# Designing a nanobody against a bacterial nucleotidyltransferase domain-containing protein

The target is a nucleotidyltransferase domain-containing protein from bacteria: MLDENAIQEAASRLASAVRQPACIILFGSYARGSADEASDLDLLVVEESLEDKAGEYMRLRDALGGLTTGVDLLLLSRRDFERRRQVKGTMPHRAHHEGRVLYDSTA

The starting nanobody, numbered sequentially rather than by an antibody scheme, is: EVQLVESGGGLVQPGGSLTLSCAASGFTVSSYFMAWYRQAPGKKRELVAYITTADDIGYMKSVKGRFTISRDNAKNSVYLQMNSLRAEDTAVYYCAAAKNIRSPYYWGQGTLVTVSS

Predicted complex (target, then binder):
């Protein structure tokens, strides 16, 4: 099981890598309090816009390099997150309703 | 045994089109992060397009609007439709799959795309 220090380390690396207003949301089993030894850390990064989404995904993935923590990284623009968080059964909807905000430079 | 087999590469003139295919075996493409990478001679392998298990799609800036990644679960395959090809798109294209960030990638053997007059 990952502790809060490991969660905050992952968030800190992502926060240092983003180059625009962003929100980093923990969701999934860790956010629900139901994580076990096999659980990966589910992190959603929402950025204001994403012109080079594949390039940004690689930059963020590289920032998490060297962590011993399994991370499932998801990346959305604010527009896509706001549209899709209203659609039940989707990851953005789950992140919106059960998620814990770890970092928010949009406020 | 996990295998990824690319096909569809070839020689094409600038402005032309190609469709790359990636047939997967040993896992279900809808359960893995699936991606196309490319590598030109002397350059780093770079992520061209990806599709997540949540059907989220991303493209590199220089191909957005020209390339389309798609997944066909019935054929257990991933495709890259490449339109309006340019000389700078010349590279070996690789299909890649990963269960999550910590898991090692599985790689195909690559298929060469050459864009030349």
């Amino acid at each position: 099981m990952l502790d809060e220090n490991a969660i905050q380390e992952a968030a800190s690396r992502l926060a240092s890598a983003v180059r625009q207003p962003a929100c980093i949301i923990l969701f999934g089993s860790y956010a629900r309090g139901s994580a076990d030894e096999a659980s990966d850390l589910d992190l959603l990064v929402v950025e204001e816009s994403l012109e080079d989404k594949a390039g940004e995904y690689m930059r963020l993935r590289d920032a998490l390099g060297g962590l011993t923590t399994g991370v499932d990284l998801l990346l959305l623009s604010r527009r896509d997150f706001e549209r899709r968080r209203q659609v039940k059964g989707t990851m953005p909807h789950r992140a919106h309703h059960e998620g814990r905000v770890l970092y928010d430079s949009t406020a | 045994e996990v295998q990824l087999v690319e096909s569809g590469g070839g020689l094409v003139q600038p402005g032309g089109s190609l469709t790359l295919s990636c047939a997967a075996s040993g896992f279900t493409v809808s359960s893995y992060f699936m991606a196309w990478y490319r590598q030109a001679p002397g350059k780093k392998r770079e992520l061209v397009a990806y599709i997540t298990t949540a059907d989220d799609i991303g493209y590199m800036k220089s191909v957005k609007g020209r390339f389309t990644i798609s997944r066909d679960n019935a054929k257990n395959s991933v495709y890259l439709q490449m339109n309006s090809l340019r000389a700078e798109d010349t590279a070996v294209y690789y299909c890649a799959a990963a269960k999550n960030i910590r898991s090692p990638y599985y790689w195909g053997q690559g298929t060469l795309v050459t864009v030349s007059s």

All structures and binding effects described here are computed predictions, not experimental findings.

## CDR3 and the target helix

What happens when the binder's tyrosine 105, in CDR3, is changed to phenylalanine?

Predicted binding is essentially unchanged, so the starting design remains the incumbent, the best design so far and the basis for the next edit. Tyr105 lies against target Arg61 and hydrogen-bonds to it. Phenylalanine lacks the hydroxyl and keeps only the packing, while binder Ile101 gains a backbone hydrogen bond with target Val71. The hydroxyl appears dispensable.

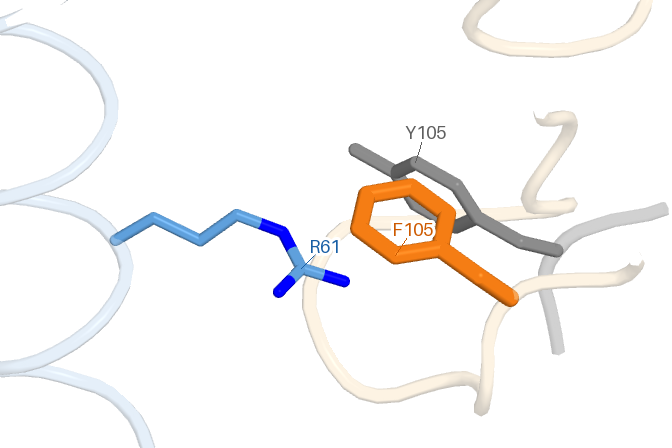
Tyrosine 105 to phenylalanine beside target Arg61, with the old side chain in gray, the new one in orange and the target in blue. Throughout, dashed lines are the polar contacts of just the one model drawn; the text counts only contacts that most of the models share.

## CDR2 along target Lys53, Ala54 and Tyr57

How does editing tyrosine 50 to valine in CDR2 affect the complex?

The edit is predicted to destabilize it greatly and is discarded. Tyr50 rests against Ala54 and Tyr57 in a target helix, whereas the valine design has no reliable modelled placement. Valine is probably too short to fill the space left by the ring.

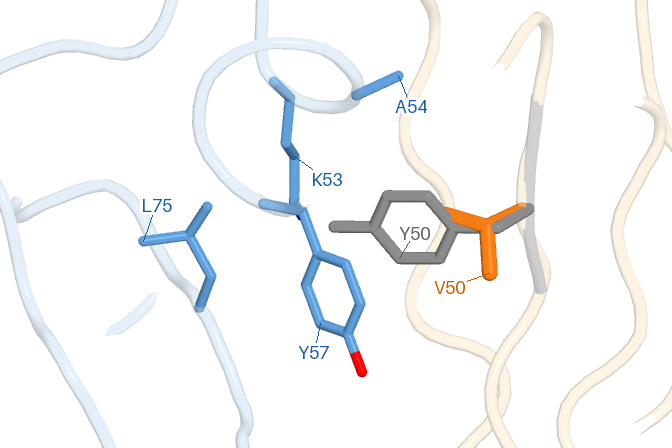
Tyrosine 50 to valine, overlaid on the incumbent's pose near target Lys53, Ala54, Tyr57 and Leu75.

What if the edit is tyrosine 50 to phenylalanine?

This design is about as good a predicted binder as the incumbent, which stays. Phe50 keeps the packing against target Ala54 and Tyr57 and adds Lys53, while the binder's own Ala54 meets target Met91. Together with the valine result, this suggests that the ring matters much more than its hydroxyl.

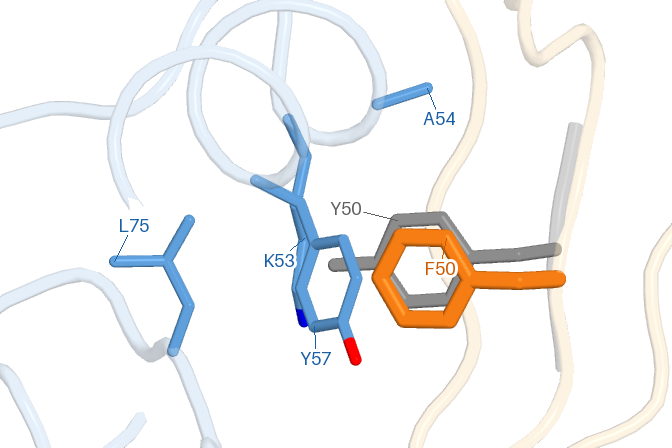
Tyrosine 50 to phenylalanine, with target Lys53, Ala54, Tyr57 and Leu75.

What follows from changing tyrosine 59 to asparagine in CDR2?

Predicted binding hardly moves, and the edit is not kept. The backbone of Tyr59 hydrogen-bonds to the backbone of target Lys53 and Ala54, and Asn59 retains the link to Ala54. A contact made through the main chain plausibly explains why such different side chains serve equally well.

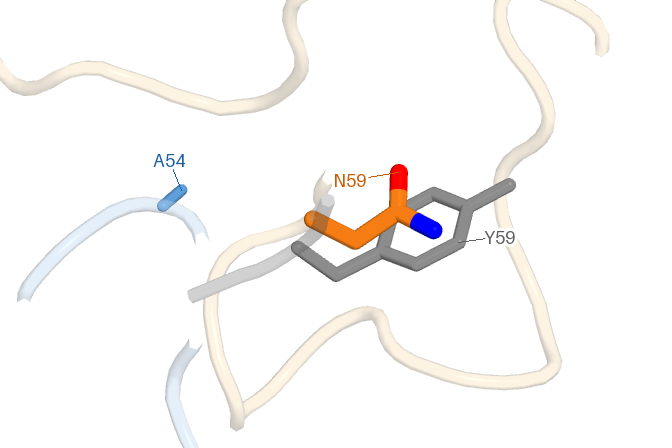
Tyrosine 59 to asparagine, next to target Ala54.

How does a design with glycine 58 to tryptophan, also in CDR2, fare?

It is a far poorer predicted binder, so glycine stays. Gly58 only grazes target Lys53 and Ala54, and with tryptophan the complex cannot be modelled with confidence. The flanking binder residues both make backbone hydrogen bonds to the target, so a bulky side chain here probably pries apart closely fitted chains.

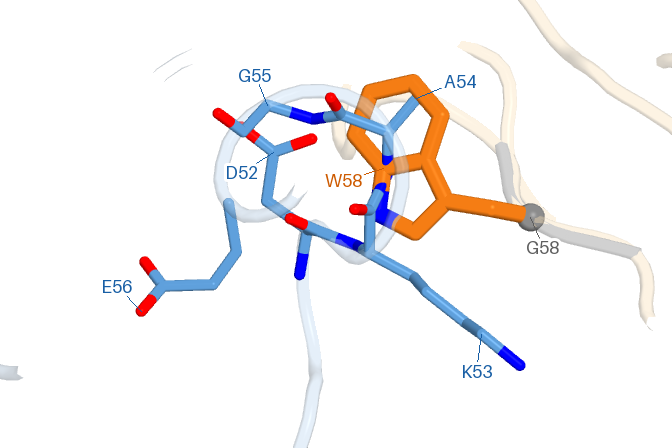
Glycine 58 to tryptophan, superimposed on the incumbent's pose beside target Asp52 through Glu56.

## CDR3 around target Arg61

What is the effect of changing tyrosine 105 to isoleucine?

Predicted binding stays level, and the incumbent stands. Tyrosine's hydrogen bond and packing with target Arg61 give way to a glancing contact, while binder Ala54 gains packing against target Met91. Neither the ring nor the hydroxyl seems essential at position 105.

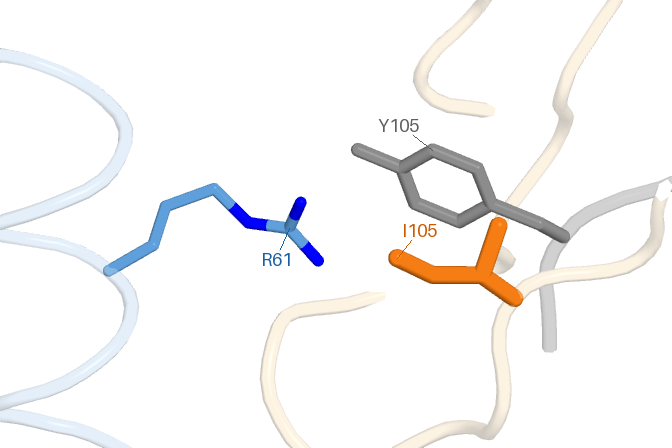
Tyrosine 105 to isoleucine, beside target Arg61.

How does the complex respond to editing alanine 98 to aspartate in CDR3?

The edit is predicted to stabilize it, and this design becomes the incumbent. Ala98 has no lasting contact with the target, but Asp98 forms a salt bridge with target Arg61. Binder Ala54 also meets target Met91, though that contact arises in earlier designs without benefit. Pairing a carboxylate with the positively charged arginine is therefore the likelier cause.

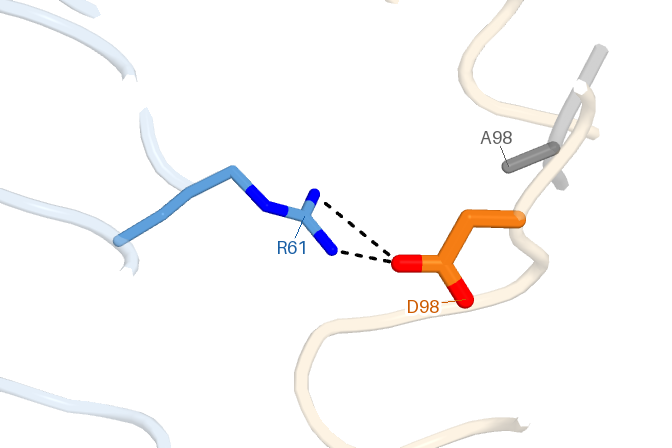
Alanine 98 to aspartate, beside target Arg61.

What does changing isoleucine 101 to valine in CDR3 do?

It leaves predicted binding about the same, and isoleucine is retained. Ile101 nestles among target Arg61, Leu64, Val71 and Leu73, with a backbone hydrogen bond to Val71. The shorter valine loses only Leu73, so this largely hydrophobic patch appears to accept either branched side chain.

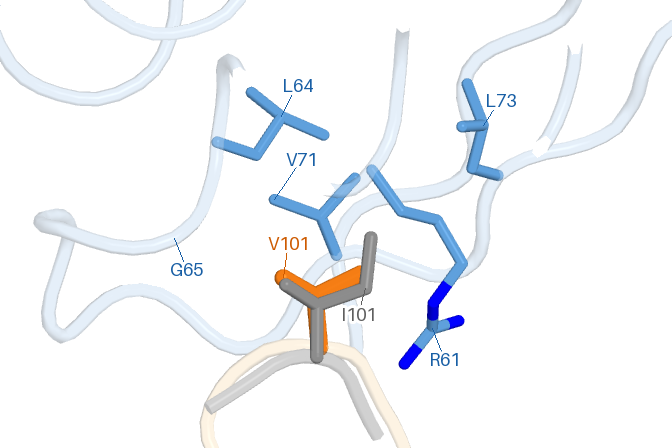
Isoleucine 101 to valine, among target Arg61, Leu64, Val71 and Leu73.

## CDR3 and the target's loops

Where does editing asparagine 100 to histidine leave the design?

It is a comparable predicted binder and does not replace the incumbent. Asn100 sits against target Gly70. His100 keeps that contact and both packs against and hydrogen-bonds to target Asp40, while binder Arg102 gains packing and a hydrogen bond with target Leu67. The added contacts do not explain the flat result.

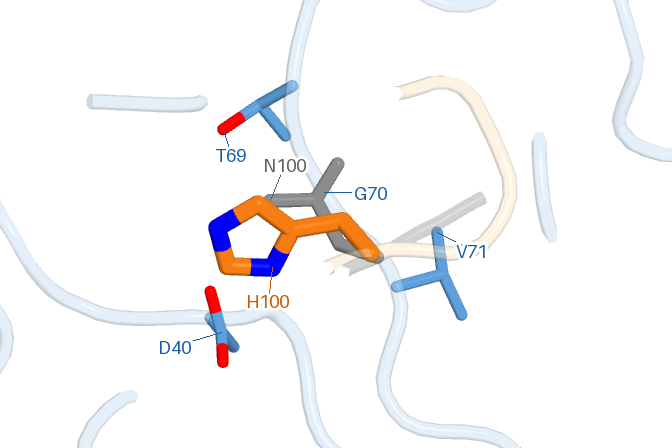
Asparagine 100 to histidine, near target Asp40, Thr69, Gly70 and Val71.

What comes of changing arginine 102 to lysine in CDR3?

There is little change in predicted binding, and arginine stays. In the incumbent, Arg102 merely brushes target Leu67, Thr68 and Thr69, whereas Lys102 settles against Thr68, Thr69 and Gly70. Both side chains are long, flexible and positive, which may make them interchangeable along this loop.

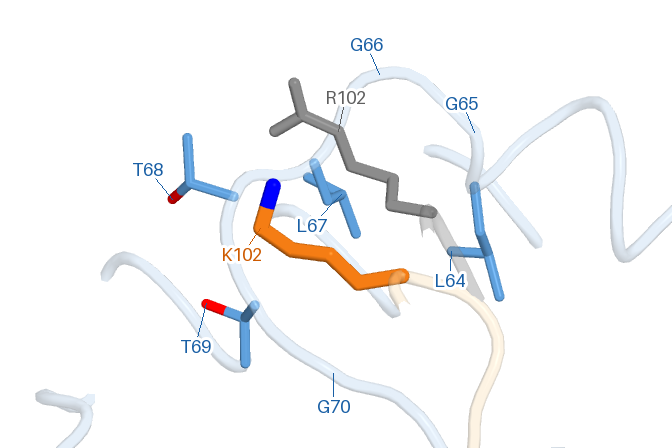
Arginine 102 to lysine, along target Leu64 through Gly70.

## CDR2 and the target strand

How does editing threonine 52 to tyrosine in CDR2 turn out?

The design is predicted to bind more weakly and is dropped. Thr52 lightly touches target Tyr57, Leu73 and Leu74, whereas Tyr52 packs against and hydrogen-bonds to target Asp72. Binder Asp56 and Arg102 gain packing with target Leu74 and Gly70, respectively, but Asp56 loses its salt bridge to target Arg84. Making room for the ring may cost more than the new contacts return.

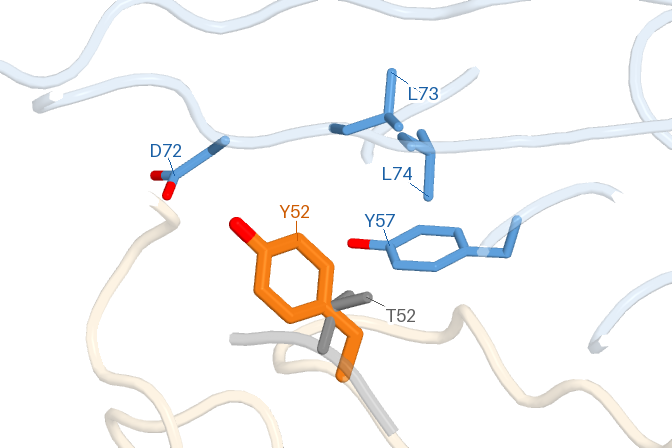
Threonine 52 to tyrosine, with target Tyr57, Asp72, Leu73 and Leu74.

## CDR3 near target Asp40

What is the result of changing asparagine 100 to aspartate?

Predicted binding is sharply reduced, and the edit is rejected. Asn100 lies against target Gly70, but the aspartate design finds no dependable pose. The two side chains are nearly the same shape, and the larger histidine is tolerated, so repulsion from nearby target Asp40 is a reasonable inference.

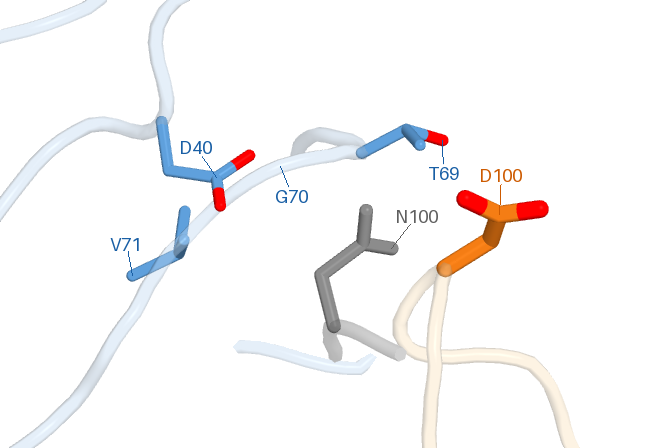
Asparagine 100 to aspartate, placed on the incumbent's pose near target Asp40, Thr69, Gly70 and Val71.

## CDR1 and CDR2 across the target's helix and strand

What happens on editing isoleucine 57 to threonine in CDR2?

Predicted binding is practically unchanged, so the incumbent holds. Either residue makes a backbone hydrogen bond to target Lys53, and in the threonine design binder Asp56 also meets target Leu74. As at position 59, the main chain seems to do the work.

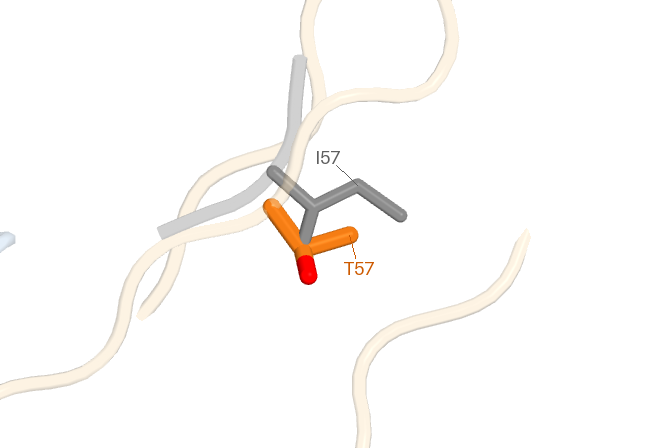
Isoleucine 57 to threonine, with no target residue close enough to be drawn.

How does changing phenylalanine 33 to leucine, in CDR1, affect binding?

The complex is predicted to be about as stable as before, and phenylalanine remains. Both residues press against target Tyr57, which suggests that a sizeable hydrophobic side chain is enough here, aromatic or not.

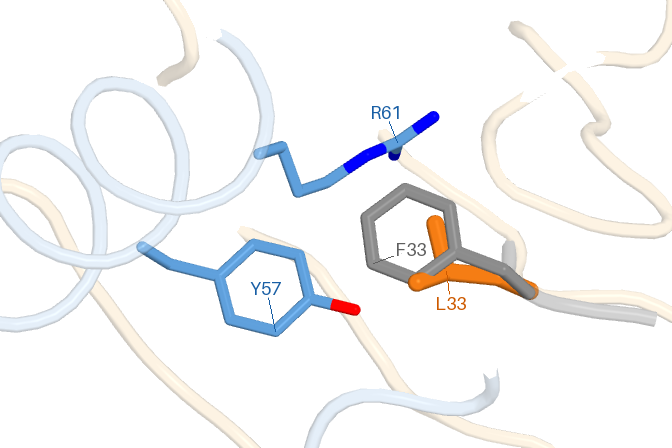
Phenylalanine 33 to leucine, near target Tyr57 and Arg61.

What does editing threonine 52 to aspartate in CDR2 do?

The design is predicted to bind much more tightly and becomes the incumbent, carrying Asp98 with it. Where Thr52 only skims target Tyr57, Leu73 and Leu74, binder Asp52 packs against Leu74. Neighbouring binder Thr53 now touches and hydrogen-bonds to target Asp72, and framework Leu47 reaches target Tyr57. The aspartate forms no salt bridge with the target, so it may act indirectly, by seating CDR2 against the strand.

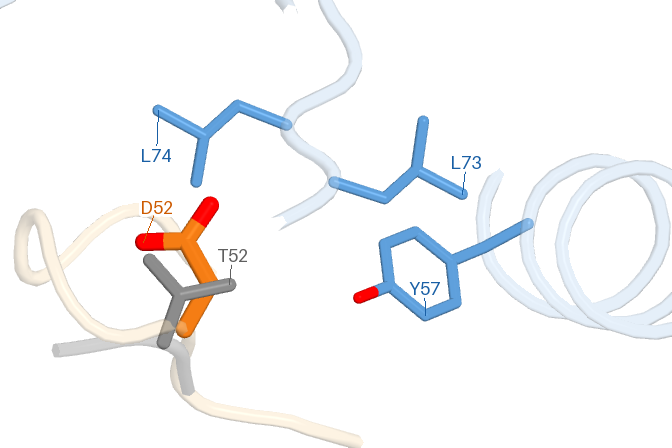
Threonine 52 to aspartate, with target Tyr57, Leu73 and Leu74.

What follows from changing the binder's aspartate 52 to leucine?

This makes a far poorer predicted binder, and aspartate is kept. Packing against target Leu74 fades to marginal contact with Tyr57, Leu73 and Leu74. Binder Thr53 loses its hydrogen bond and packing with target Asp72, and binder Ala54 parts from target Leu74. Since tyrosine also reduces predicted binding, the loop seems to need a small polar residue here despite the hydrophobic surroundings.

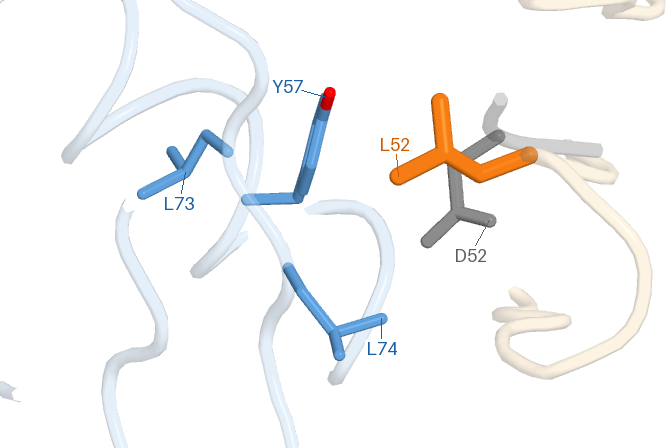
Aspartate 52 to leucine, with target Tyr57, Leu73 and Leu74.

## The whole interface

The best design combines alanine 98 to aspartate with threonine 52 to aspartate. It is predicted to bind far more tightly than the starting nanobody, and its interface is modelled with confidence.

Its sequence is: EVQLVESGGGLVQPGGSLTLSCAASGFTVSSYFMAWYRQAPGKKRELVAYIDTADDIGYMKSVKGRFTISRDNAKNSVYLQMNSLRAEDTAVYYCAADKNIRSPYYWGQGTLVTVSS

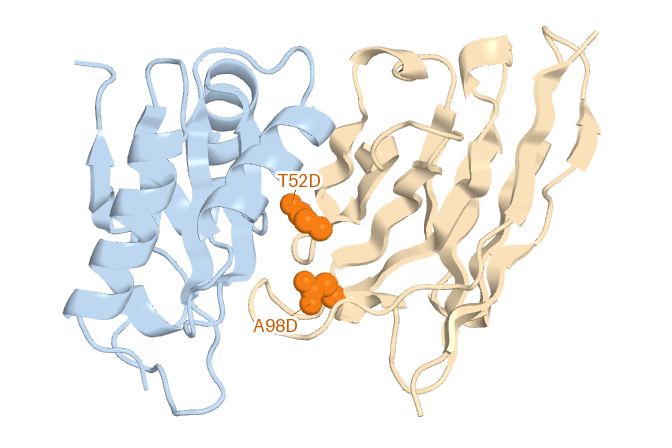
The final complex, with the target in pale blue, the binder in pale orange and the side chains that differ from the start as orange spheres.

The predictions favor aspartate at two binder positions: 98, where it pairs with target Arg61, and 52, where it appears to help CDR2 engage target Asp72 and Leu74. They also favor an aromatic ring at binder position 50, against target Ala54 and Tyr57, and glycine at 58, where the backbones run close together.

Other positions look more forgiving. Binder positions 33 and 101 accept the smaller hydrophobic residues tried, 57 and 59 bond through their backbones, and 102 and 105 tolerate the substitutions made. The final model also has salt bridges from binder Asp56 to target Lys53 and Arg84 and from binder Lys61 to target Glu51, and framework Tyr37 and Leu47 lie against target Met58, but no edit tests these binder residues directly.

In the binder, the predictions argue against shrinking position 50 to valine, adding bulk at 58, putting tyrosine or leucine at 52, and placing a negative charge at 100, close to target Asp40.